A tyrosine on a helix of the Methanosarcinales protein archease, flanked by glutamates, is the most distinctive residue of the largely acidic site considered here. A 69-residue minibinder was modelled against this surface and altered in successive trials, each made on and compared with the best design so far, termed the current lead. All structures and binding outcomes were computed, and none was measured.

Target sequence: MHPHNNSRNHNHLNHDRAHDRPNDHTHDSRSPPIEYLDHPADLKFRVYGETIEEAFEYAALAMFGAMIDTATVHQTETLKIDLVADDCEDLLYDFLSELLYLFEAEEIVFGWFDVKRIEERCGKYHLVACASGEEIDTDRHRFGIGVKAVTFHEMVIERTDRGYLIQAILDT

Starting binder sequence: SLAGELQEALRILFVIIQANIKEIKATGSQEAARQLEEAEAEKEIVKEAYRPAVLEFWAEEKRRKRGGQ

Modelled complex:
Amino acid sequence: MHPHNNSRNHNHLNHDRAHDRPNDHTHDSRSPPIEYLDHPADLKFRVYGETIEEAFEYAALAMFGAMIDTATVHQTETLKIDLVADDCEDLLYDFLSELLYLFEAEEIVFGWFDVKRIEERCGKYHLVACASGEEIDTDRHRFGIGVKAVTFHEMVIERTDRGYLIQAILDT
Amino acid sequence: SLAGELQEALRILFVIIQANIKEIKATGSQEAARQLEEAEAEKEIVKEAYRPAVLEFWAEEKRRKRGGQ
């Protein structure tokens, strides 16, 4: 397979995929001037932690880091989160969804997460965590990507040689 | 899904009420104080409906994940 042009601005350019967009006037006789594209509004992240607790912390930080520069978030309020779920994927879904709910409903933005423990007991998974942040301050906080929902799509929680990998897709 | 549509509608309504409260606070008059009290009460009513709708939506998503295996 022949590589396309990869001599532009850097050493390697091998992800130059064609995006479906109207940029070709050869459509003049058979195509309308309007094209509607499939447009999944997703944000995908991967995080690593040495423990499953740490990986959950980084997953939460990835979600909020997409929405705001977490360095601008003061740690003046702390909320405790206790969850029980049937498996680790449900637990991660519930954890991130609860944090997103609190952000929306209590108008608190978080910048620090402490997942104190995740334990399997009697066939259920238990999480105890704290999330720290502050009331939203429209003068200081500049929000980026809006997250609408956590999804199970392409969710991975996987033990690795050096800890845990978490991958998830957020609906934006 | 119906649960997904309900929770989204309530989320949008909640956001609208929050924006209204912010605008009322910026006004700062005596009339604004009464309006704020009413808007805050509306916010709480909607929040009380939003939580159960969100919980049901999350439960549906977990069931759908399980049934898709």
């Amino acid at each position: 397979m022949h590589p396309h042009n990869n001599s532009r601005n850097h050493n390697h350019l091998n992800h130059d995929r064609a995006h479906d967009r109207p940029n070709d006037h050869t459509h003049d006789s058979r195509s309308p001037p309007i094209e509607y594209l499939d447009h999944p509004a997703d944000l995908k992240f991967r995080v690593y932690g040495e423990t499953i607790e740490e990986a959950f912390e980084y997953a939460a930080l990835a979600m909020f880091g997409a929405m705001i520069d977490t360095a601008t978030v003061h740690q003046t309020e702390t909320l405790k989160i206790d969850l029980v779920a049937d498996d680790c994927e449900d637990l991660l879904y519930d954890f991130l969804s609860e944090l997103l709910y609190l952000f929306e409903a209590e108008e608190i933005v978080f910048g620090w997460f402490d997942v104190k423990r995740i334990e399997e007991r009697c066939g259920k998974y238990h999480l105890v965590a704290c999330a720290s942040g502050e009331e939203i301050d429209t003068d200081r906080h500049r929000f980026g990507i809006g997250v609408k929902a956590v999804t199970f799509h392409e969710m991975v929680i996987e033990r690795t040689d050096r800890g845990y990998l978490i991958q998830a897709i957020l609906d934006t | 899904s119906l649960a997904g549509e309900l929770q989204e509608a309530l989320r949008i309504l909640f956001v609208i009420i929050q924006a209204n409260i912010k605008e009322i606070k910026a006004t700062g008059s005596q009339e604004a104080a009464r309006q704020l009290e009413e808007a805050e009460a509306e916010k709480e009513i909607v929040k009380e409906a939003y939580r159960p709708a969100v919980l049901e939506f999350w439960a549906e998503e977990k069931r759908r994940k399980r049934g898709g295996q």

In the starting model, the binder's second helix ran along the target's helical face, from D90 past the tyrosine, Y101, to E107. Its first helix met the target around E104, A105 and E107.

## Trial 1: W58→R

The binder's W58, in the second helix, lay against target residues Y93, S97, E98 and Y101. In the W58→R variant, the predicted hold on the target was essentially unchanged. Arginine lost Y101 but kept the other neighbours, adding a salt bridge to E98 and a hydrogen bond to the S97 backbone. These polar contacts may have offset the lost aromatic packing. The starting design remained the current lead.

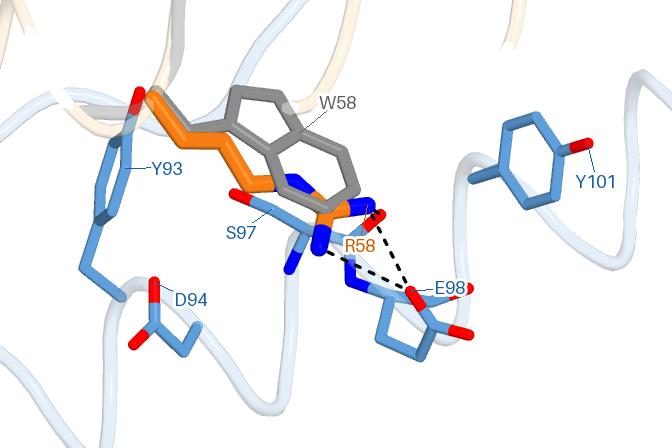
W58→R near target Y93, S97, E98 and Y101, with the old side chain in gray, the new in orange and target residues in blue. Only one of the repeated predictions is pictured each time, with dashes for its possible hydrogen bonds; a bond that most other predictions lack is treated as absent in the text.

## Trial 2: Q7→R and V15→F

Neither Q7 nor V15, both in the binder's first helix, had a stable contact with the target. With Q7→R and V15→F, the modelled hold tightened. R7 formed a hydrogen bond to the backbone of target K148, and F15 rested on E104, while the binder's R11 and F14 gained packing against K148 and E104, respectively. The longer side chains probably engaged this helix more fully, although their separate contributions were not resolved. Both were carried forward.

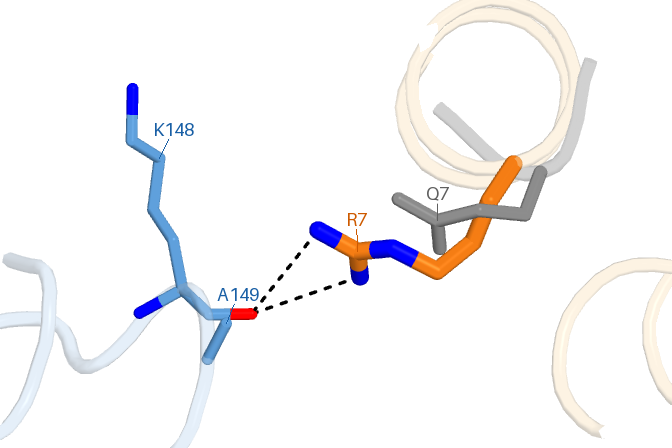
Q7→R beside target K148 and A149.

## Trial 3: R11→N and Q18→E

In the first helix, R11 formed a salt bridge with target E104 and lay against K148, while Q18 hydrogen-bonded to E107 and the E104 backbone. Relative to the current lead, R11→N with Q18→E was predicted to make a far poorer binder. The binder shifted, neither new residue kept a stable contact, and F14 and F15 lost their packing. Asparagine is short and uncharged, and glutamate replaces a hydrogen-bond donor with a negative charge near acidic residues, so either could have been responsible. The pair was discarded.

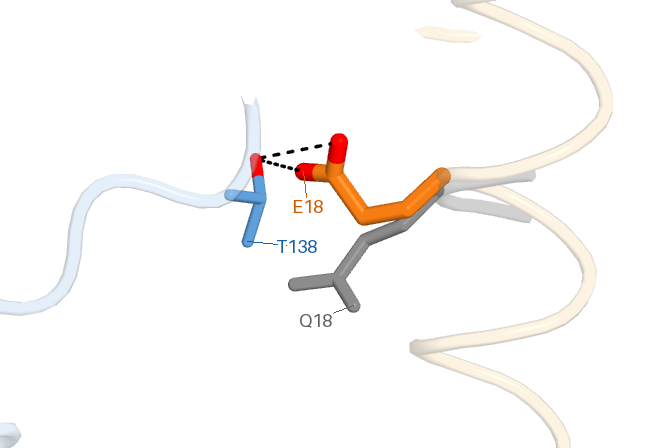
Q18→E with target T138, the earlier binder superimposed on the new pose.

## Trial 4: F14→L

The binder's F14, in the first helix, rested on target E104 and A105. In the F14→L variant, the computed hold was stronger. Leucine touched only A105, and the binder's K47 gained a hydrogen bond to that residue's backbone, although Q18 lost its hydrogen bond to E107 and E61 its packing on Y93. A smaller hydrophobic side chain may have let the helices settle more comfortably around the alanine. This variant became the current lead.

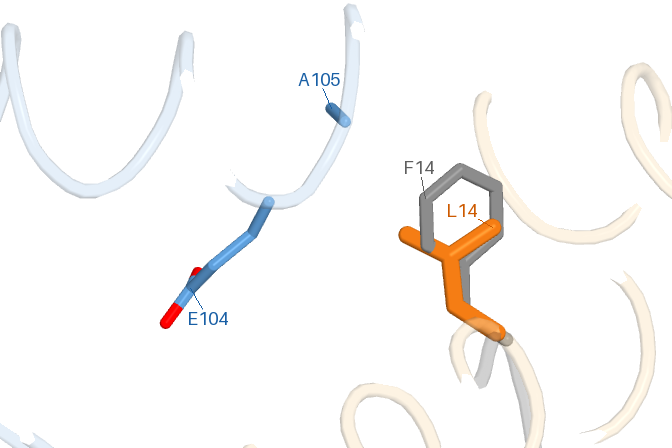
F14→L against target E104 and A105.

## Trial 5: K22→R

K22, further along the binder's first helix, touched and hydrogen-bonded to T138 in a target loop. With K22→R, the predicted hold stayed much the same. Arginine still touched T138 but exchanged the hydrogen bond for a salt bridge to E107, apparently an even trade. Lysine was retained.

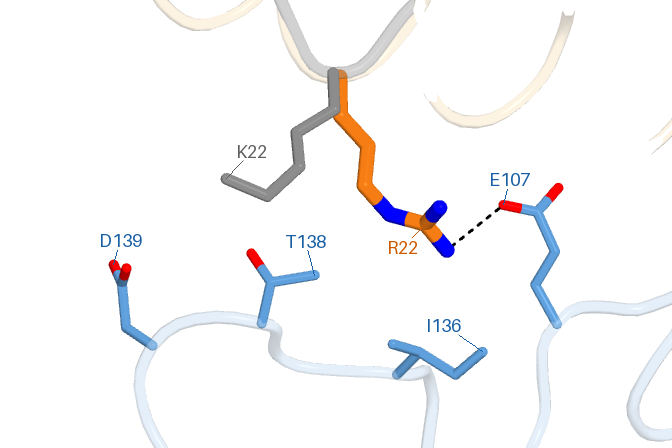
K22→R near target E107, I136, T138 and D139.

## Trial 6: K43→R and E61→M

In the binder's second helix, K43 paired with target E107, and E61 only grazed Y93 and F152. Relative to the current lead, K43→R with E61→M gave an equivalent predicted binder. R43 kept the salt bridge and hydrogen-bonded to the A105 backbone, while M61 settled against both aromatic rings. However, K47 lost its own bond to A105, so that interaction seems merely to have changed hands. Neither substitution was kept.

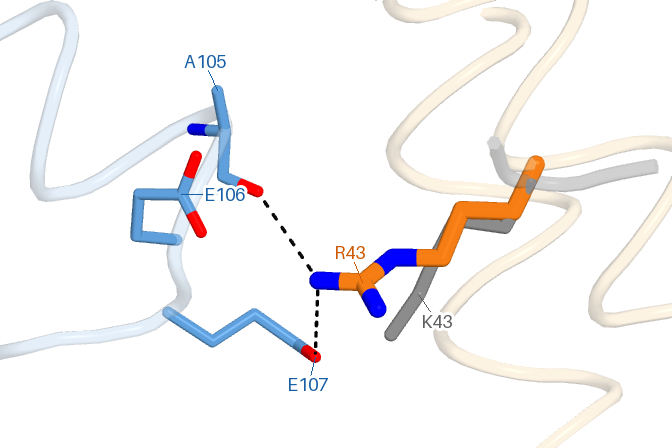
K43→R beside target A105, E106 and E107.

## Trial 7: R51→E

R51, midway along the binder's second helix, lay on target Y101 and formed a salt bridge with E98. In the R51→E variant, the modelled hold was about the same. Glutamate preserved the Y101 packing, and the binder's F57 gained contact with target A149. Tolerance of a reversed charge suggested that the salt bridge was dispensable. The current lead stood.

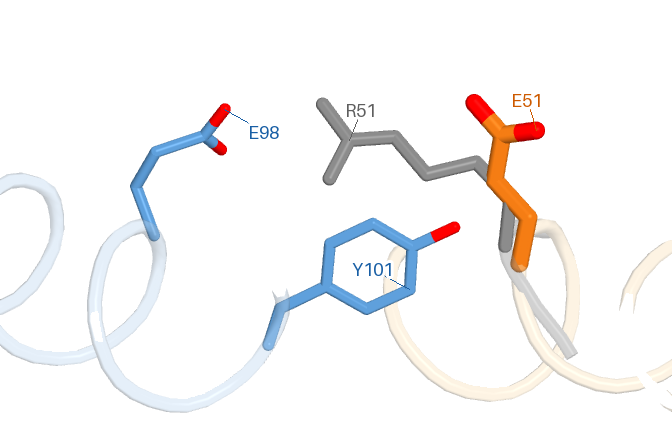
R51→E beside target E98 and Y101.

## Trial 8: R51→N

The same arginine, spanning target E98 and Y101, was replaced by asparagine. With R51→N, the predicted hold loosened sharply. No reliable binding arrangement emerged, so contacts could not explain the result. Asparagine is shorter than arginine or glutamate and less favourable in helices, so it may have failed to reach Y101 or unsettled the helix. It was not adopted.

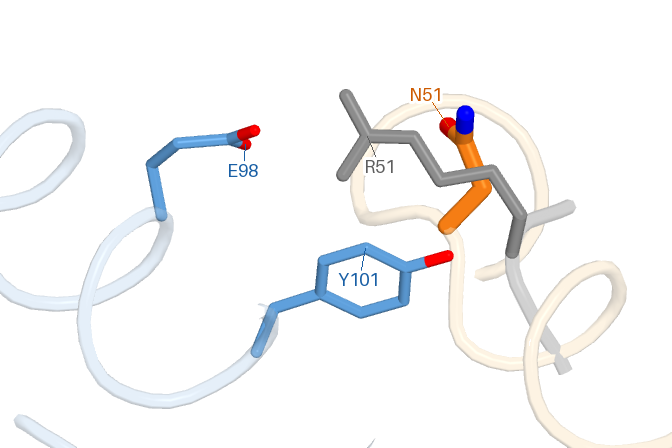
R51→N near target E98 and Y101, with the variant placed on the earlier pose.

## Trial 9: R11→W and R51→I

The binder's R11 now touched target E104 and K148, forming a salt bridge with the former and a hydrogen bond to the V147 backbone; R51 contacted E98 and Y101. Relative to the current lead, R11→W with R51→I made a much poorer predicted binder. Both replacements preserved the packing but lost the polar bonds, and new contacts elsewhere, including a salt bridge from binder E8 to target K148, did not compensate. Loss of R11's bonds was a plausible cause, but isoleucine's branched shape could also have contributed. Both arginines were retained.

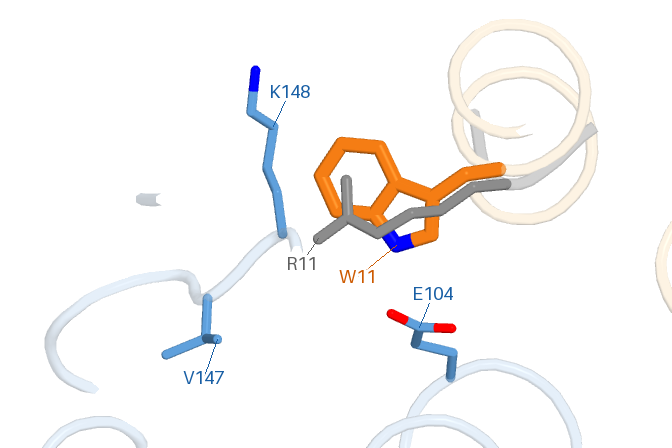
R11→W among target E104, V147 and K148.

## Trial 10: R11→Y and Y50→K

Like R11, the binder's Y50 engaged target E104, hydrogen-bonding to it from the second helix while also lying against Y101. In the R11→Y and Y50→K variant, the computed hold was far weaker. The binder could not be placed with confidence. Removing both of these partners of E104 may have undermined the site, though neither substitution was tested alone. Neither was carried forward.

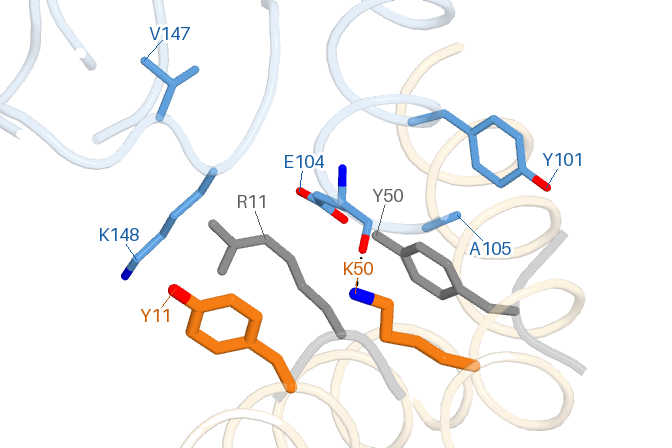
R11→Y and Y50→K with target Y101, E104, A105, V147 and K148.

## Trial 11: E61→F and K62→L

Late in the binder's second helix, E61 brushed target Y93 and F152, while K62 lay against D90, Y93 and F152 and paired with D94. With E61→F and K62→L, the predicted hold loosened greatly. Again no dependable pose was obtained. Leucine would remove a positive charge from an aspartate-rich patch, but crowding by phenylalanine could not be excluded. The current lead was kept.

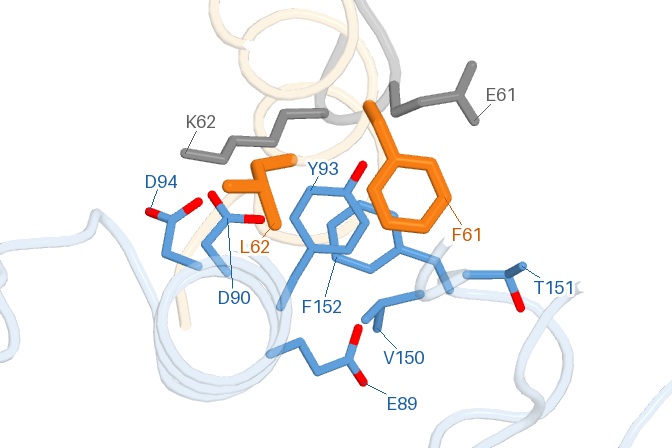
E61→F and K62→L near target D90, Y93, D94 and F152, with the variant placed on the earlier pose.

## Trial 12: R66→K

R66, near the binder's C-terminus, formed a salt bridge with target D90. Relative to the current lead, R66→K was predicted to bind about equally well. Lysine made no lasting contact, suggesting that this peripheral bridge contributed little, perhaps because the binder's K65 also reached D90. Arginine stayed.

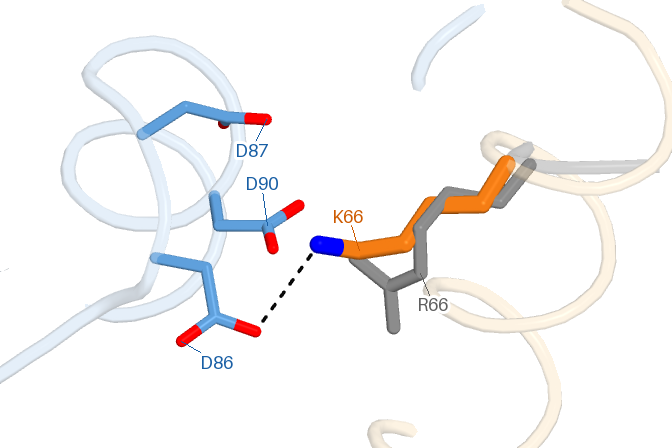
R66→K near target D86, D87 and D90.

## Trial 13: W58→V

The binder's W58 still covered target Y93, S97, E98 and Y101. In the W58→V variant, the modelled hold was largely unchanged. Valine touched only Y93, and the binder's V54 left Y101, while F57 gained contact with A149. Together with the arginine result, this suggested that the tryptophan mattered less than its broad footprint implied. The substitution was not kept.

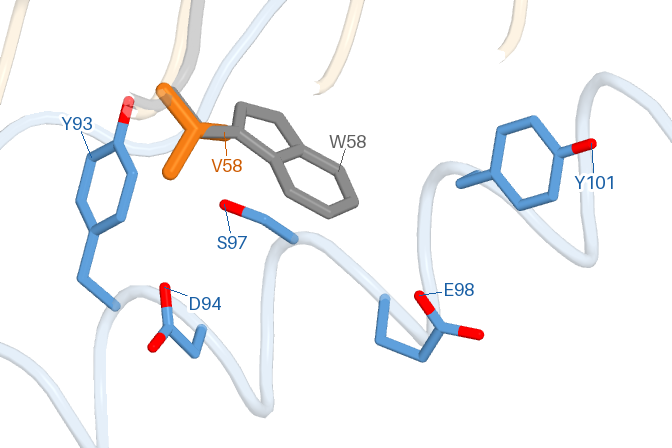
W58→V near target Y93, S97, E98 and Y101.

## Trial 14: R51→M and E61→K

The binder's R51 joined target E98 and Y101, whereas E61 scarcely reached Y93 and F152. With R51→M and E61→K, the predicted hold loosened. M51 stayed on Y101 without the salt bridge, and K61 lay against both Y93 and F152. Since glutamate at position 51 had lost the same bridge without penalty, the contacts did not explain the decline. The pair was discarded.

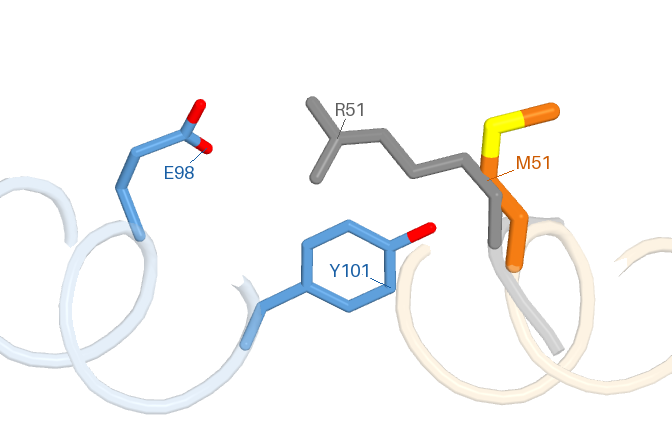
R51→M beside target E98 and Y101.

## Trial 15: F15→Y

F15, in the binder's first helix, rested on target E104. Relative to the current lead, F15→Y made a comparable predicted binder. Tyrosine had no stable contact, and the distant R66 lost its bridge to D90, implying that neither interaction was essential. Phenylalanine was retained.

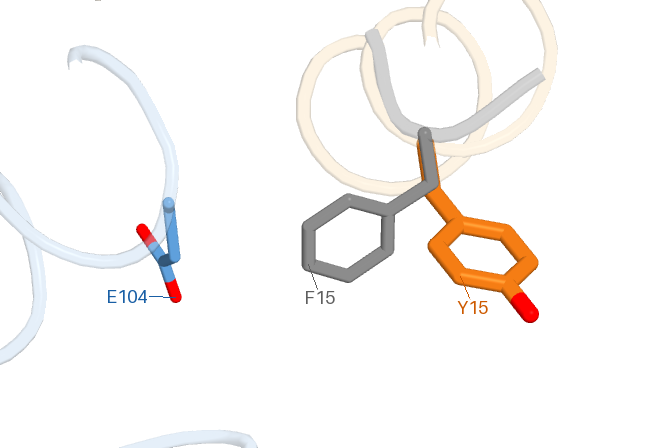
F15→Y beside target E104.

## The resulting design

The best design was that of trial 4, carrying Q7→R, V15→F and F14→L. It was predicted to bind far better than the starting design, with a confidently modelled interface.

Final binder sequence: SLAGELREALRILLFIIQANIKEIKATGSQEAARQLEEAEAEKEIVKEAYRPAVLEFWAEEKRRKRGGQ

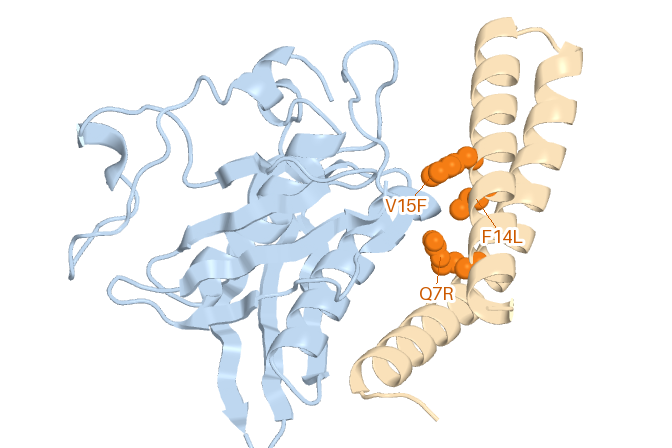
The final complex, with the target in pale blue, the binder in pale orange and side chains differing from the start as orange spheres.

The predictions favoured a binder that surrounded target E104 with hydrogen-bond donors: arginine at binder position 11, glutamine at 18 and tyrosine at 50. Every variant lacking R11 fared far worse, although each carried a second substitution. Leucine was preferred to phenylalanine at 14, against target A105, and R7 with F15 helped as a pair, the arginine reaching the target's K148 backbone.

Along the second helix, the favoured design covered target Y101 with Y50, R51 and V54, and met the acidic residues with lysines at 43, 47, 62 and 65. Position 51 accepted arginine or glutamate, both long and polar, while positions 22, 58 and 66 tolerated the replacements tried. The predictions argued against asparagine at 51, against stripping E104 of its polar partners, and against making positions 61 and 62 both hydrophobic beside the target's aspartates.